The binder covers a surface of two characters on a phage tail assembly protein from Alcaligenaceae. One part is a loop crowded with acidic side chains, and beside it lies a helical patch made largely of alanine and valine. The binder is an antibody Fv with chains VH and VL, each numbered sequentially rather than by an antibody scheme. None of these designs has been made or assayed, so all structures and effects on binding are predictions.

Target sequence: MSDLDEDLFVSPEVIRRPVKLGDGKEREFHFRRYSGAVYSAHLAAAASRNPDVRETAIPHLVAASLCDEDGEPVLSVASACRLKPVVLAAFYTVVRELNEPRSEAAEKKA

Starting design: VH: QVQLVQSGAEVKKPGSSVKVSCKASGGTFTKSAIHWVRQAPGQGLEWIGRIIPKSGTANYNQKFKGRATITADKSTSTAYMELSSLRSEDTAVYYCARVDKSLEGALAYWGQGTLVTVSS VL: QIQLTQSPSSLSASVGDRVTITCSASSSVQFFYWYQQKPGKAPKAWIYYVSFLVSGVPSRFSGSGSGTDYTLTISSLQPEDFATYYCQQGDGLPRTFGGGTKVEIK

Modelled complex:
């Protein structure tokens, strides 16, 4: 681990993004990238035969990524499960954007 | 190495205030939050609050009803926790602790603790 | 907010015993930690994010769990493991700790 390039590991960087909350409101929130450990927890939840566990799959990612200005969590998995669907979807869109690969061309346009 | 050194033990009367200091060294003071945790004799750990030194933003356990004030001085790399209107049940060891972000926010670095005794 | 109920509050065990400590959260969490504390000393971070050992922690320690139910296990208790162990959640504010489990020599 200490011999590998630091670029391979998740950054603690906190990123501010505007989030559109359905009908007309746009608000600033803080996000961080989630680790491989969080991603593994998400996959385990998604694969569970228990529907109460499966419903936490996306909330795991959102709860781990949404943070305060220091990168500490502000939303529990349980609370993320209680978000309005449009709010959960809006947060999840940002979370995917920050954690999934993108084309270099799309990043240059931003 | 990251180190947190706290101010010395204090004996206080009920109704007074105490201000505990926590000097950080061996890292960047503004890199991560500093938390305050107390432990009454023979009891468990109780979270008081935390501060983000970069912005000065603090969050508190509501149990302390605004009696706690947490501040940070970037110029001296020192965090402070002040507890006012002291009661005998505030007798405890007060710890400062620092988050390690590479450990997913675990409180990895702890001060030595400051015993605050409140007695009449 | 999120309460942690740790069990048992104390236990007596012999060197070589398998020890299990449990911690239940009042609502689902994922940032879950364990701390070891010896008398007169500050707590030490021991396990982070449910199951990862802090550097220097012996491999006889393990953590597991998800949702609301979490476990710390010591596979073969050693003399240096006699301490009090605390669970902690990092999902919600205020941060909360379990009541602690004191592991004593039998």
């Amino acid at each position: 681990m200490s011999d590998l390039d630091e670029d391979l590991f998740v950054s603690p960087e906190v990123i501010r993004r505007p989030v559109k909350l359905g009908d007309g409101k746009e608000r600033e929130f803080h996000f961080r990238r989630y680790s491989g450990a969080v991603y593994s927890a998400h996959l385990a939840a998604a694969a569970s035969r228990n529907p109460d566990v499966r419903e936490t799959a996306i909330p795991h990612l959102v709860a781990a990524s949404l943070c305060d200005e220091d990168g500490e969590p502000v939303l529990s998995v349980a609370s993320a499960c209680r978000l309005k669907p449009v709010v959960l979807a809006a947060f999840y869109t940002v979370v995917r954007e920050l954690n999934e690969p993108r084309s270099e061309a799309a990043e240059k346009k931003a | 190495q990251v180190q947190l050194v706290q101010s010395g033990a204090e004996v206080k009367k009920p109704g007074s205030s105490v201000k505990v200091s926590c000097k950080a060294s061996g890292g960047t003071f503004t890199k991560s939050a500093i938390h305050w945790v107390r432990q009454a004799p023979g009891q468990g750990l109780e979270w008081i609050g935390r501060i983000i030194p970069k912005s000065g933003t603090a969050n508190y356990n509501q149990k302390f009803k605004g009696r706690a004030t947490i501040t940070a001085d970037k110029s001296t790399s020192t965090a402070y926790m002040e507890l006012s209107s002291l009661r005998s049940e505030d007798t405890a060891v007060y710890y400062c602790a620092r988050v390690d972000k590479s450990l997913e926010g675990a409180l990895a670095y702890w001060g030595q603790g400051t015993l605050v005794t409140v007695s009449s | 907010q999120i309460q942690l109920t740790q069990s048992p509050s104390s236990l007596s065990a012999s060197v070589g015993d398998r020890v299990t400590i449990t911690c239940s959260a009042s609502s689902s969490v994922q940032f879950f930690y364990w701390y070891q504390q010896k008398p007169g000393k500050a707590p030490k971070a021991w396990i982070y994010y449910v199951s990862f050992l802090v550097s220097g922690v012996p491999s006889r320690f393990s953590g597991s769990g998800s949702g609301t139910d979490y476990t710390l296990t010591i596979s073969s208790l050693q003399p240096e493991d006699f301490a009090t162990y605390y669970c902690q959640q990092g999902d919600g504010l205020p941060r909360t700790f379990g009541g602690g489990t004191k592991v004593e020599i039998k």

At the start, VH holds most of the target's acidic loop. VH R50 forms salt bridges with target D68 and E72, VH S55 and T57 hydrogen-bond to target E69, and VH K101 pairs with target D70. VL adds a salt bridge from its R95 to target E72 and lays aromatic rings against target A37, V38, A64 and P73.

## Round 1: VL 28 and 30

VL S28→Y/Q30→W is predicted to diminish binding greatly. In the starting design, VL S28 rests against target A78 and shares a backbone hydrogen bond with it, while VL Q30 lies against target H60 and V77 and bonds to the H60 backbone. The variant cannot be placed reliably on the target. Two large rings may be too much for so close an approach, though neither change is tested alone.

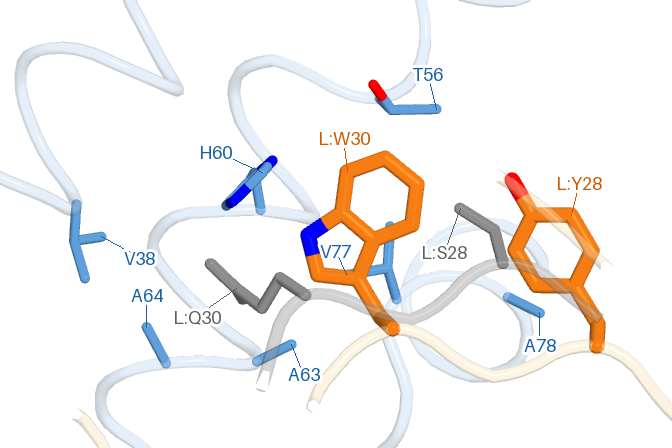
VL S28→Y/Q30→W near target H60, V77 and A78, with old side chains in gray, new ones in orange and target residues in blue. These views use one predicted model apiece and draw its polar contacts as dashes; the text follows the consensus of the predictions, so the two can differ.

## Round 2: VL 49 and 95

With VL Y49→R/R95→G, predicted binding is far weaker. VL Y49 normally covers target A37 and V38, and VL R95 both pairs with target E72 and bonds to the backbone of target P73. No dependable complex emerges for the variant. Placing a charge on a nonpolar patch and removing one from beside the acidic loop could each be costly.

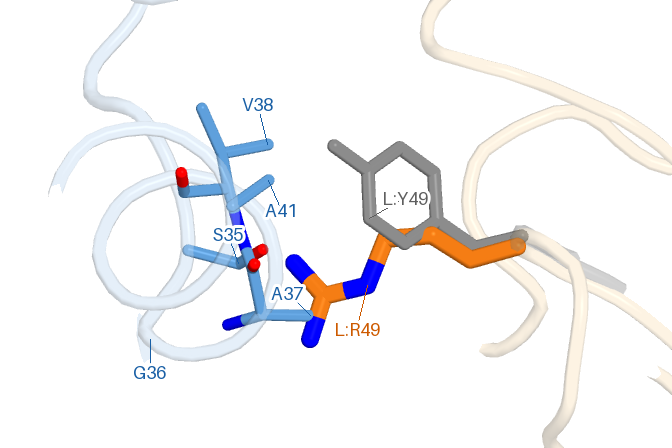
VL Y49→R beside target A37, V38 and A41, with the variant laid onto the earlier design's pose.

## Round 3: VH 55

VH S55→D is computed to be highly unfavorable. The serine hydroxyl hydrogen-bonds to target E69, whereas aspartate leaves the binding geometry uncertain. The likely reason is that a hydrogen-bond donor has become a carboxylate, which would repel the glutamate it faces.

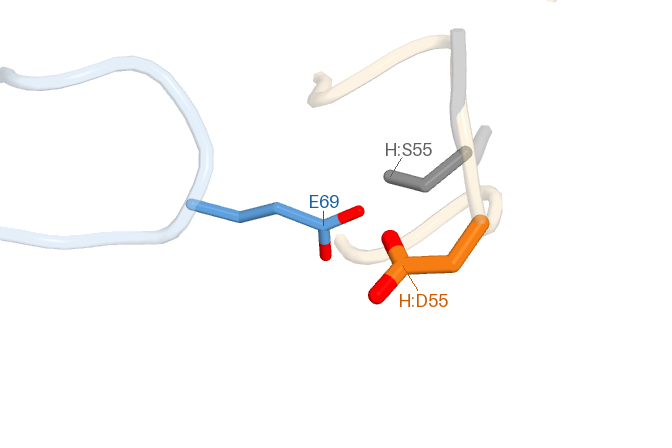
VH S55→D beside target E69.

## Round 4: VL 49

VL Y49→M underperforms by a wide margin in silico. The tyrosine lies on target A37 and V38, but with methionine the model settles on no trustworthy arrangement. Since methionine is also hydrophobic, nonpolar character alone seems insufficient. The flat ring, its hydroxyl or both may be needed against this helix.

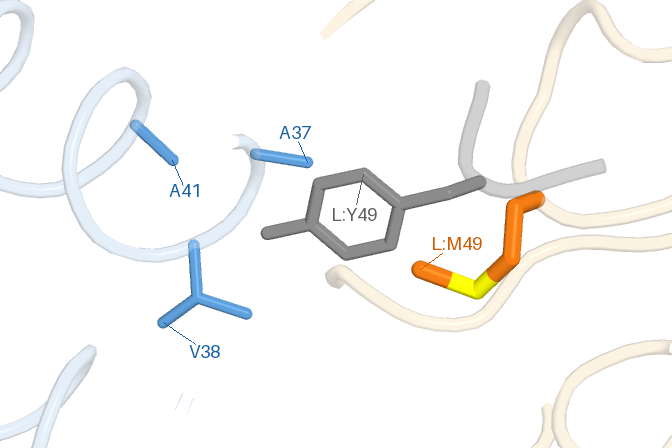
VL Y49→M with target A37, V38 and A41.

## Round 5: VH 55

VH S55→T leaves predicted binding about the same. Threonine keeps a hydroxyl and makes the same hydrogen bond to target E69 as serine. Set beside the aspartate result, this suggests that a small donor is what matters and that an extra methyl group is harmless. The starting design remains the best design so far.

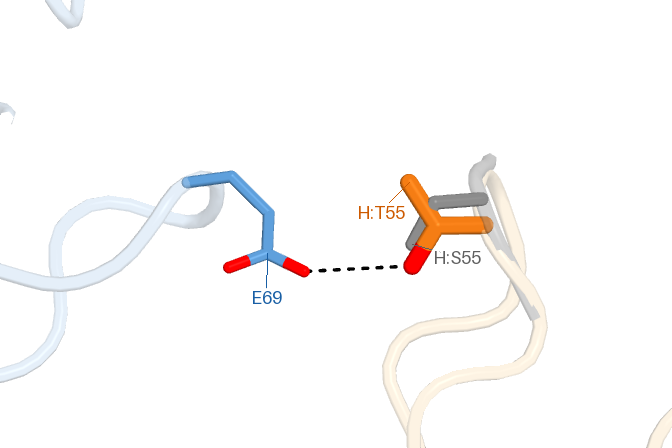
VH S55→T beside target E69.

## Round 6: VH 52 and VL 91

VH I52→Y/VL D91→I is less likely to bind, by the model. At VH 52, contact shifts from target E69 and D70 to D70 and E72. At VL 91, contact spreads from target S76 to the whole stretch from P73 to S76, and VH R50, K101 and E104 also gain contacts.

However, the hydrogen bonds from VH A33, H35 and S55 to the acidic loop disappear. The wider contact apparently fails to repay those polar losses, and neither change is kept.

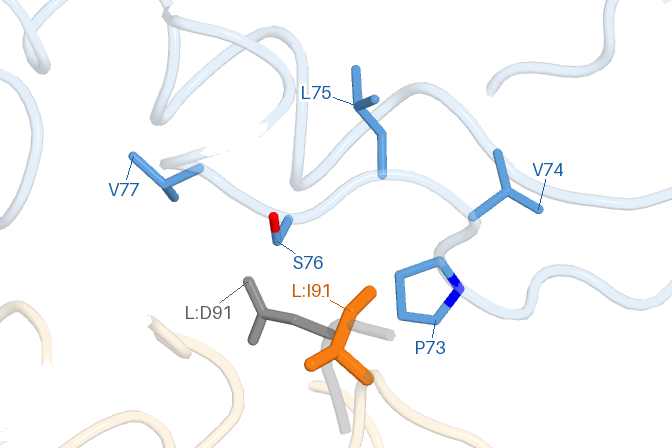
VL D91→I along target P73, V74, L75 and S76.

## Round 7: VH 50 and VL 28

Predicted binding is much weaker with VH R50→N/VL S28→N. VH R50 bridges target D68 and E72, which a short, neutral asparagine cannot do, and VL S28 sits close against target A78. The variant's own contacts are too uncertain to read. Loss of the positive charge is a plausible cause, but the VL change may contribute.

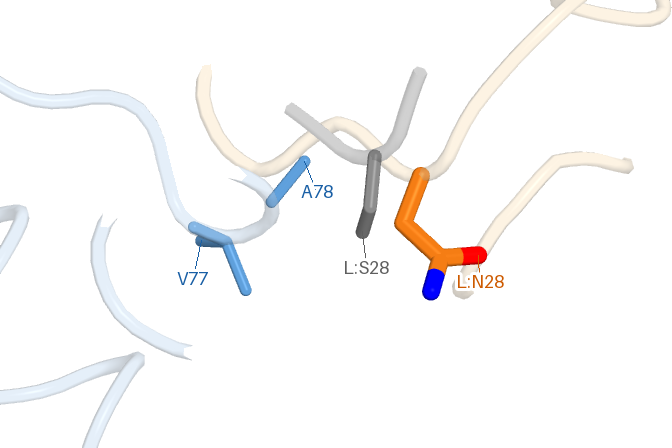
VL S28→N near target V77 and A78.

## Round 8: VH 105

VH G105→M is predicted to boost binding. Glycine at this CDR-H3 position makes no consistent contact, whereas methionine reaches target G71 and E72. Its flexible side chain probably fills empty space over the loop, where the target's glycine leaves the backbone exposed.

Elsewhere, VH E104 gains a salt bridge to target R32, while VH K101 loses its bridge to target D70 and VL S28 loses its packing against target A78. This variant becomes the best design so far, and VH M105 is carried forward.

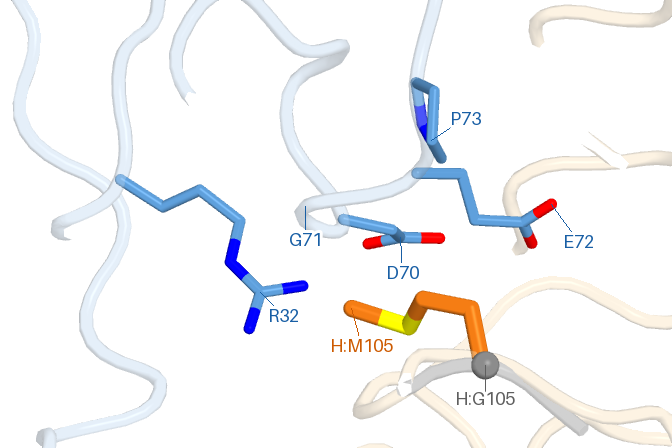
VH G105→M with target R32, D70, G71, E72 and P73.

## Round 9: VH 52

On its own, VH I52→Y is computed to be strongly unfavorable. In the best design so far, the isoleucine nestles against target D68, E69 and D70. With tyrosine, no reliable placement is found, perhaps because the longer, rigid ring crowds the loop. This hints that tyrosine also contributed to the milder setback in round 6, although the surrounding sequence differs.

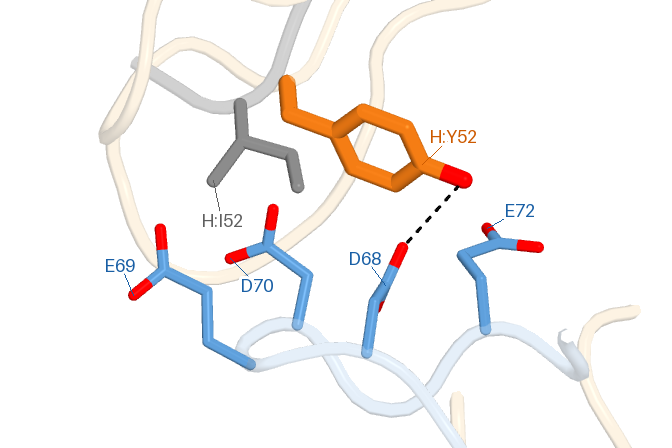
VH I52→Y against target D68, E69, D70 and E72.

## Round 10: VL 52 and 92

VL F52→Y/G92→I outperforms the best design so far in silico. Tyrosine rests on target A37 just as phenylalanine did, and isoleucine grazes target P73 and V74 where glycine made no lasting contact.

More happens at other positions. VL Y49 gains a hydrogen bond to target H60, VH T57 bonds to target E69 as it did at the start, and VH K101 recovers its bridge to target D70. Meanwhile, VH H35 and R50 lose their polar links to target E72, and VH I52 leaves target D68. A subtle reseating of the Fv may explain the gain, which cannot be assigned to either change. Both are carried forward.

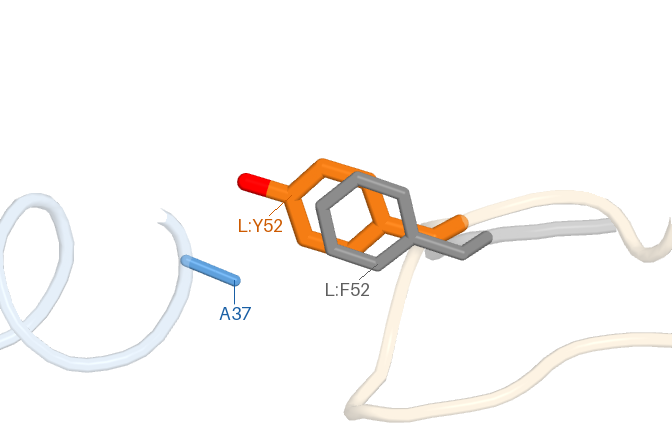
VL F52→Y beside target A37.

## Round 11: VL 32

VL F32→L is computed to be about neutral. Neither side chain at this CDR-L1 position keeps in contact with the target, which probably explains why a smaller hydrophobic residue serves as well as the ring. The change is not retained.

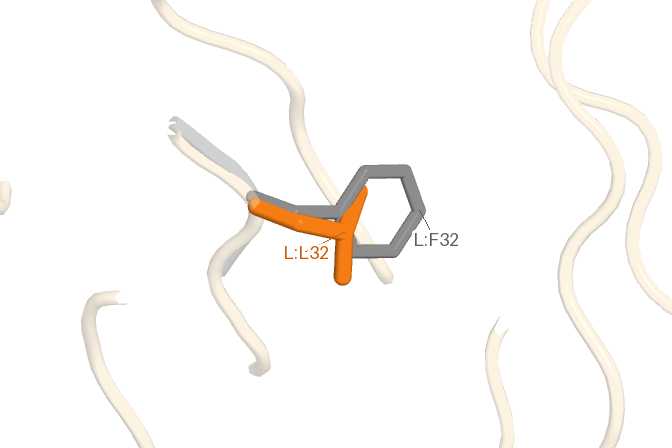
VL F32→L, with no target residue close enough to be drawn.

## Round 12: VL 95

VL R95→Y makes the design far less likely to bind, by the model. The arginine forms a salt bridge with target E72 that neutral tyrosine cannot reproduce, and the variant has no well-defined position on the target. With VH H35 and R50 no longer bonded to that glutamate, VL R95 may be especially important for offsetting its charge.

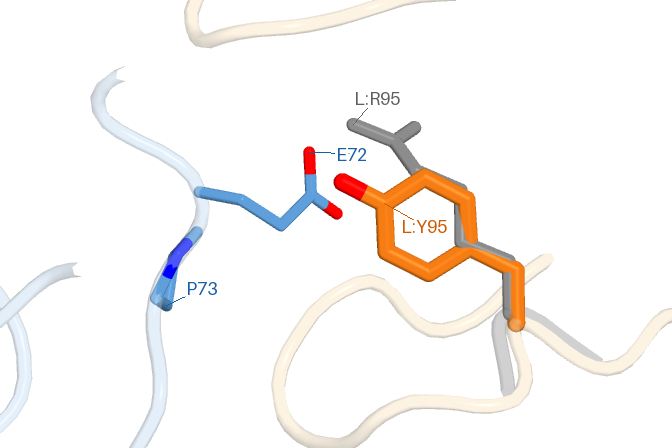
VL R95→Y near target E72 and P73, with the variant laid onto the earlier design's pose.

## Round 13: VH 104 and VL 31

VH E104→T/VL F31→L is predicted to diminish binding sharply. VH E104 hydrogen-bonds to target S35, and VL F31 spans target A64 and P73. Both replacements are smaller and might fall short of those partners. The modelled complex is too uncertain to confirm this, and the two effects cannot be separated.

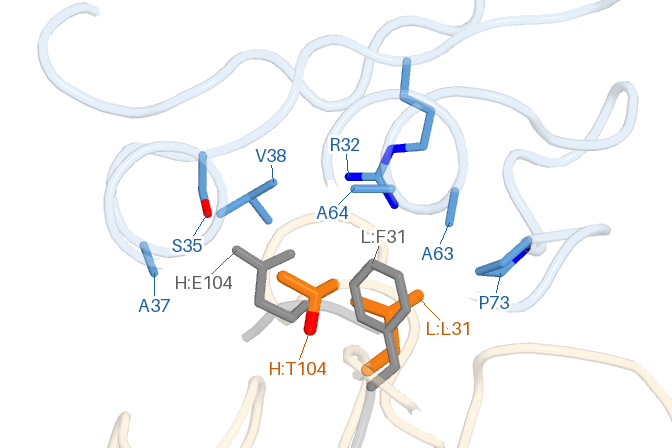
VH E104→T/VL F31→L with target R32, S35, A64 and P73.

## Round 14: VH 52 and VL 90

The pair VH I52→H/VL G90→Y underperforms severely in silico. VH I52 lies against target E69 and D70, while VL G90 just brushes target E72 and P73. No credible arrangement is obtained with the two rings. Histidine may fit the loop poorly, as tyrosine seemed to, and there may be little room for a large side chain at VL 90.

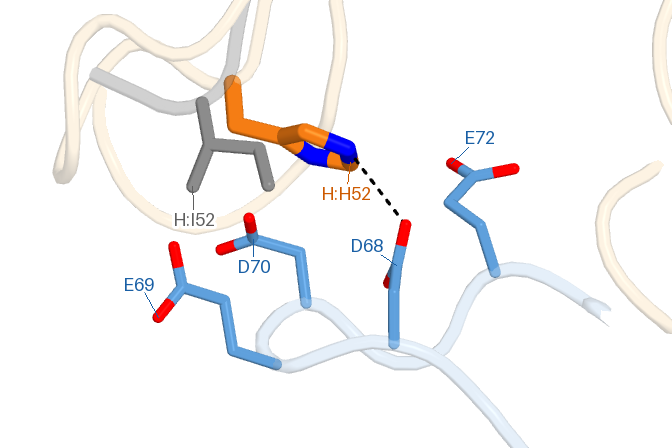
VH I52→H against target D68, E69, D70 and E72.

## Round 15: VL 31

After VL F31→I, predicted binding is far weaker. Phenylalanine touches both target A64 in the helix and target P73 in the loop, but isoleucine reaches only P73. VL Q30 also loses contact with target A64, and VL Q30 and Y49 each lose a hydrogen bond to target H60. The ring therefore seems to seat its neighbors against the helix in a way that a shorter, branched side chain cannot.

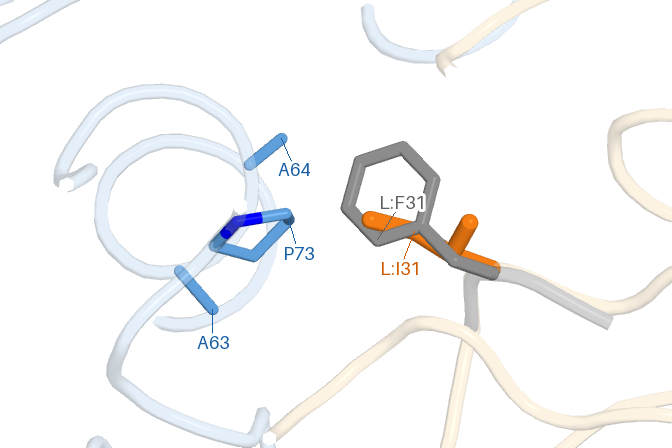
VL F31→I with target A63, A64 and P73.

## Round 16: VL 31 and 49

VL F31→I/Y49→S is computed to be very unfavorable. Besides the ring over target A64 and P73, it removes the tyrosine that now covers target A37, V38 and A41 and bonds to target H60. The model cannot locate the variant with any certainty. Serine is probably too small for that role, but VL F31→I is already damaging alone, so the share due to serine is unknown.

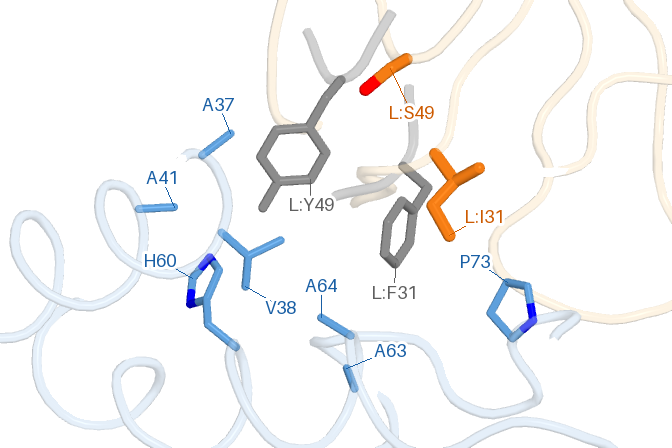
VL F31→I/Y49→S among target A37, V38, A41, H60, A64 and P73.

## Round 17: VH 31

VH K31→R performs on a par with the best design so far in silico. Lysine and arginine both make only glancing contact with target D70. The swap preserves a positive charge at the rim of the interface and appears to add nothing, so lysine stays.

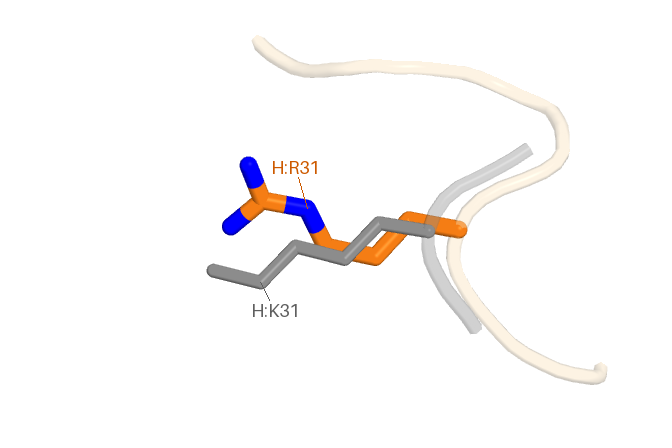
VH K31→R, with no target residue near enough to be shown.

## Round 18: VH 55

With VH S55→Y, the design is much less likely to bind, by the model. Tyrosine leans against target E69 instead of hydrogen-bonding to it, and VH T57 loses its bond to the same glutamate. Farther away, VL Q30 gives up a hydrogen bond to target H60 and its contact with target A64. A hydroxyl seems useful here only on a short side chain, as in serine or threonine.

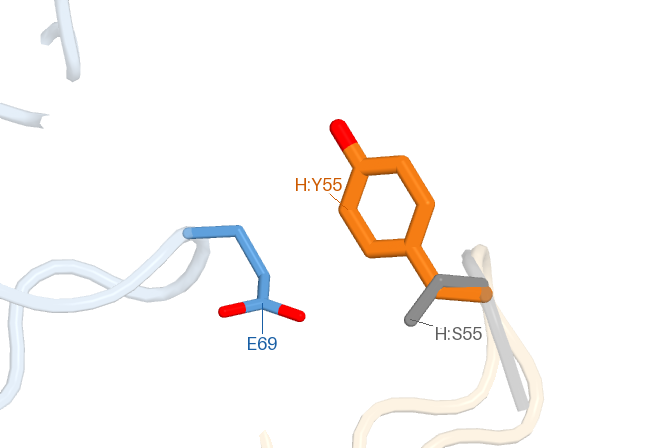
VH S55→Y beside target E69.

## The resulting design

The best design overall comes from round 10 and carries VH G105→M together with VL F52→Y/G92→I. Its predicted binding is far stronger than that of the starting design, and its interface is modelled with confidence.

Final design: VH: QVQLVQSGAEVKKPGSSVKVSCKASGGTFTKSAIHWVRQAPGQGLEWIGRIIPKSGTANYNQKFKGRATITADKSTSTAYMELSSLRSEDTAVYYCARVDKSLEMALAYWGQGTLVTVSS VL: QIQLTQSPSSLSASVGDRVTITCSASSSVQFFYWYQQKPGKAPKAWIYYVSYLVSGVPSRFSGSGSGTDYTLTISSLQPEDFATYYCQQGDILPRTFGGGTKVEIK

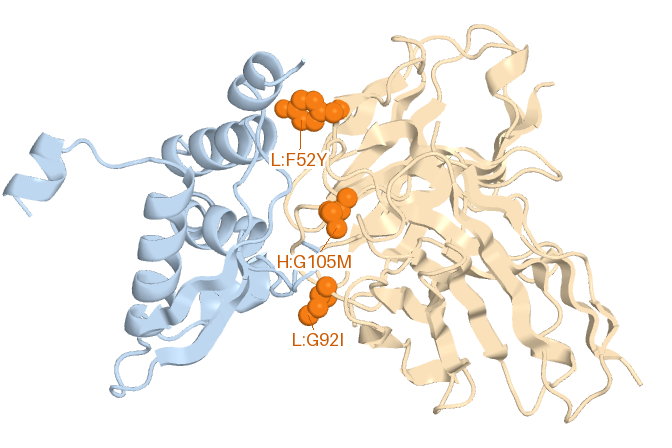
The whole final complex, with the target in pale blue, the binder in pale orange and side chains that differ from the start as orange spheres.

## What the target wants from a binder

Around the acidic loop, the predictions favor positive charges and small hydrogen-bond donors. VH R50, VH K101 and VL R95 pair with target D68, D70 and E72, respectively, while serine or threonine at VH 55 joins VH T57 in holding target E69. Aliphatic side chains complete the fit, with isoleucine at VH 52 and methionine at VH 105, the only change shown to help in isolation.

Over the helical patch, the predictions favor aromatic rings: phenylalanine at VL 31 to span target A64 and P73, and tyrosine at VL 49 to cover target A37, V38 and A41 and reach H60. VL Y52 and I92 are favored as a pair. VL S28, VL Q30 and VH E104 supply further contacts, although, like VH R50, they are never changed alone.

The changes to avoid, by the model, are an acid or a bulky ring at VH 55, a ring at VH 52, loss of the arginine at VL 95, and replacement of the ring at VL 31 or VL 49, even by another hydrophobic side chain. Conservative changes at VH 31 and VL 32, which have little or no contact with the target, are predicted to make little difference.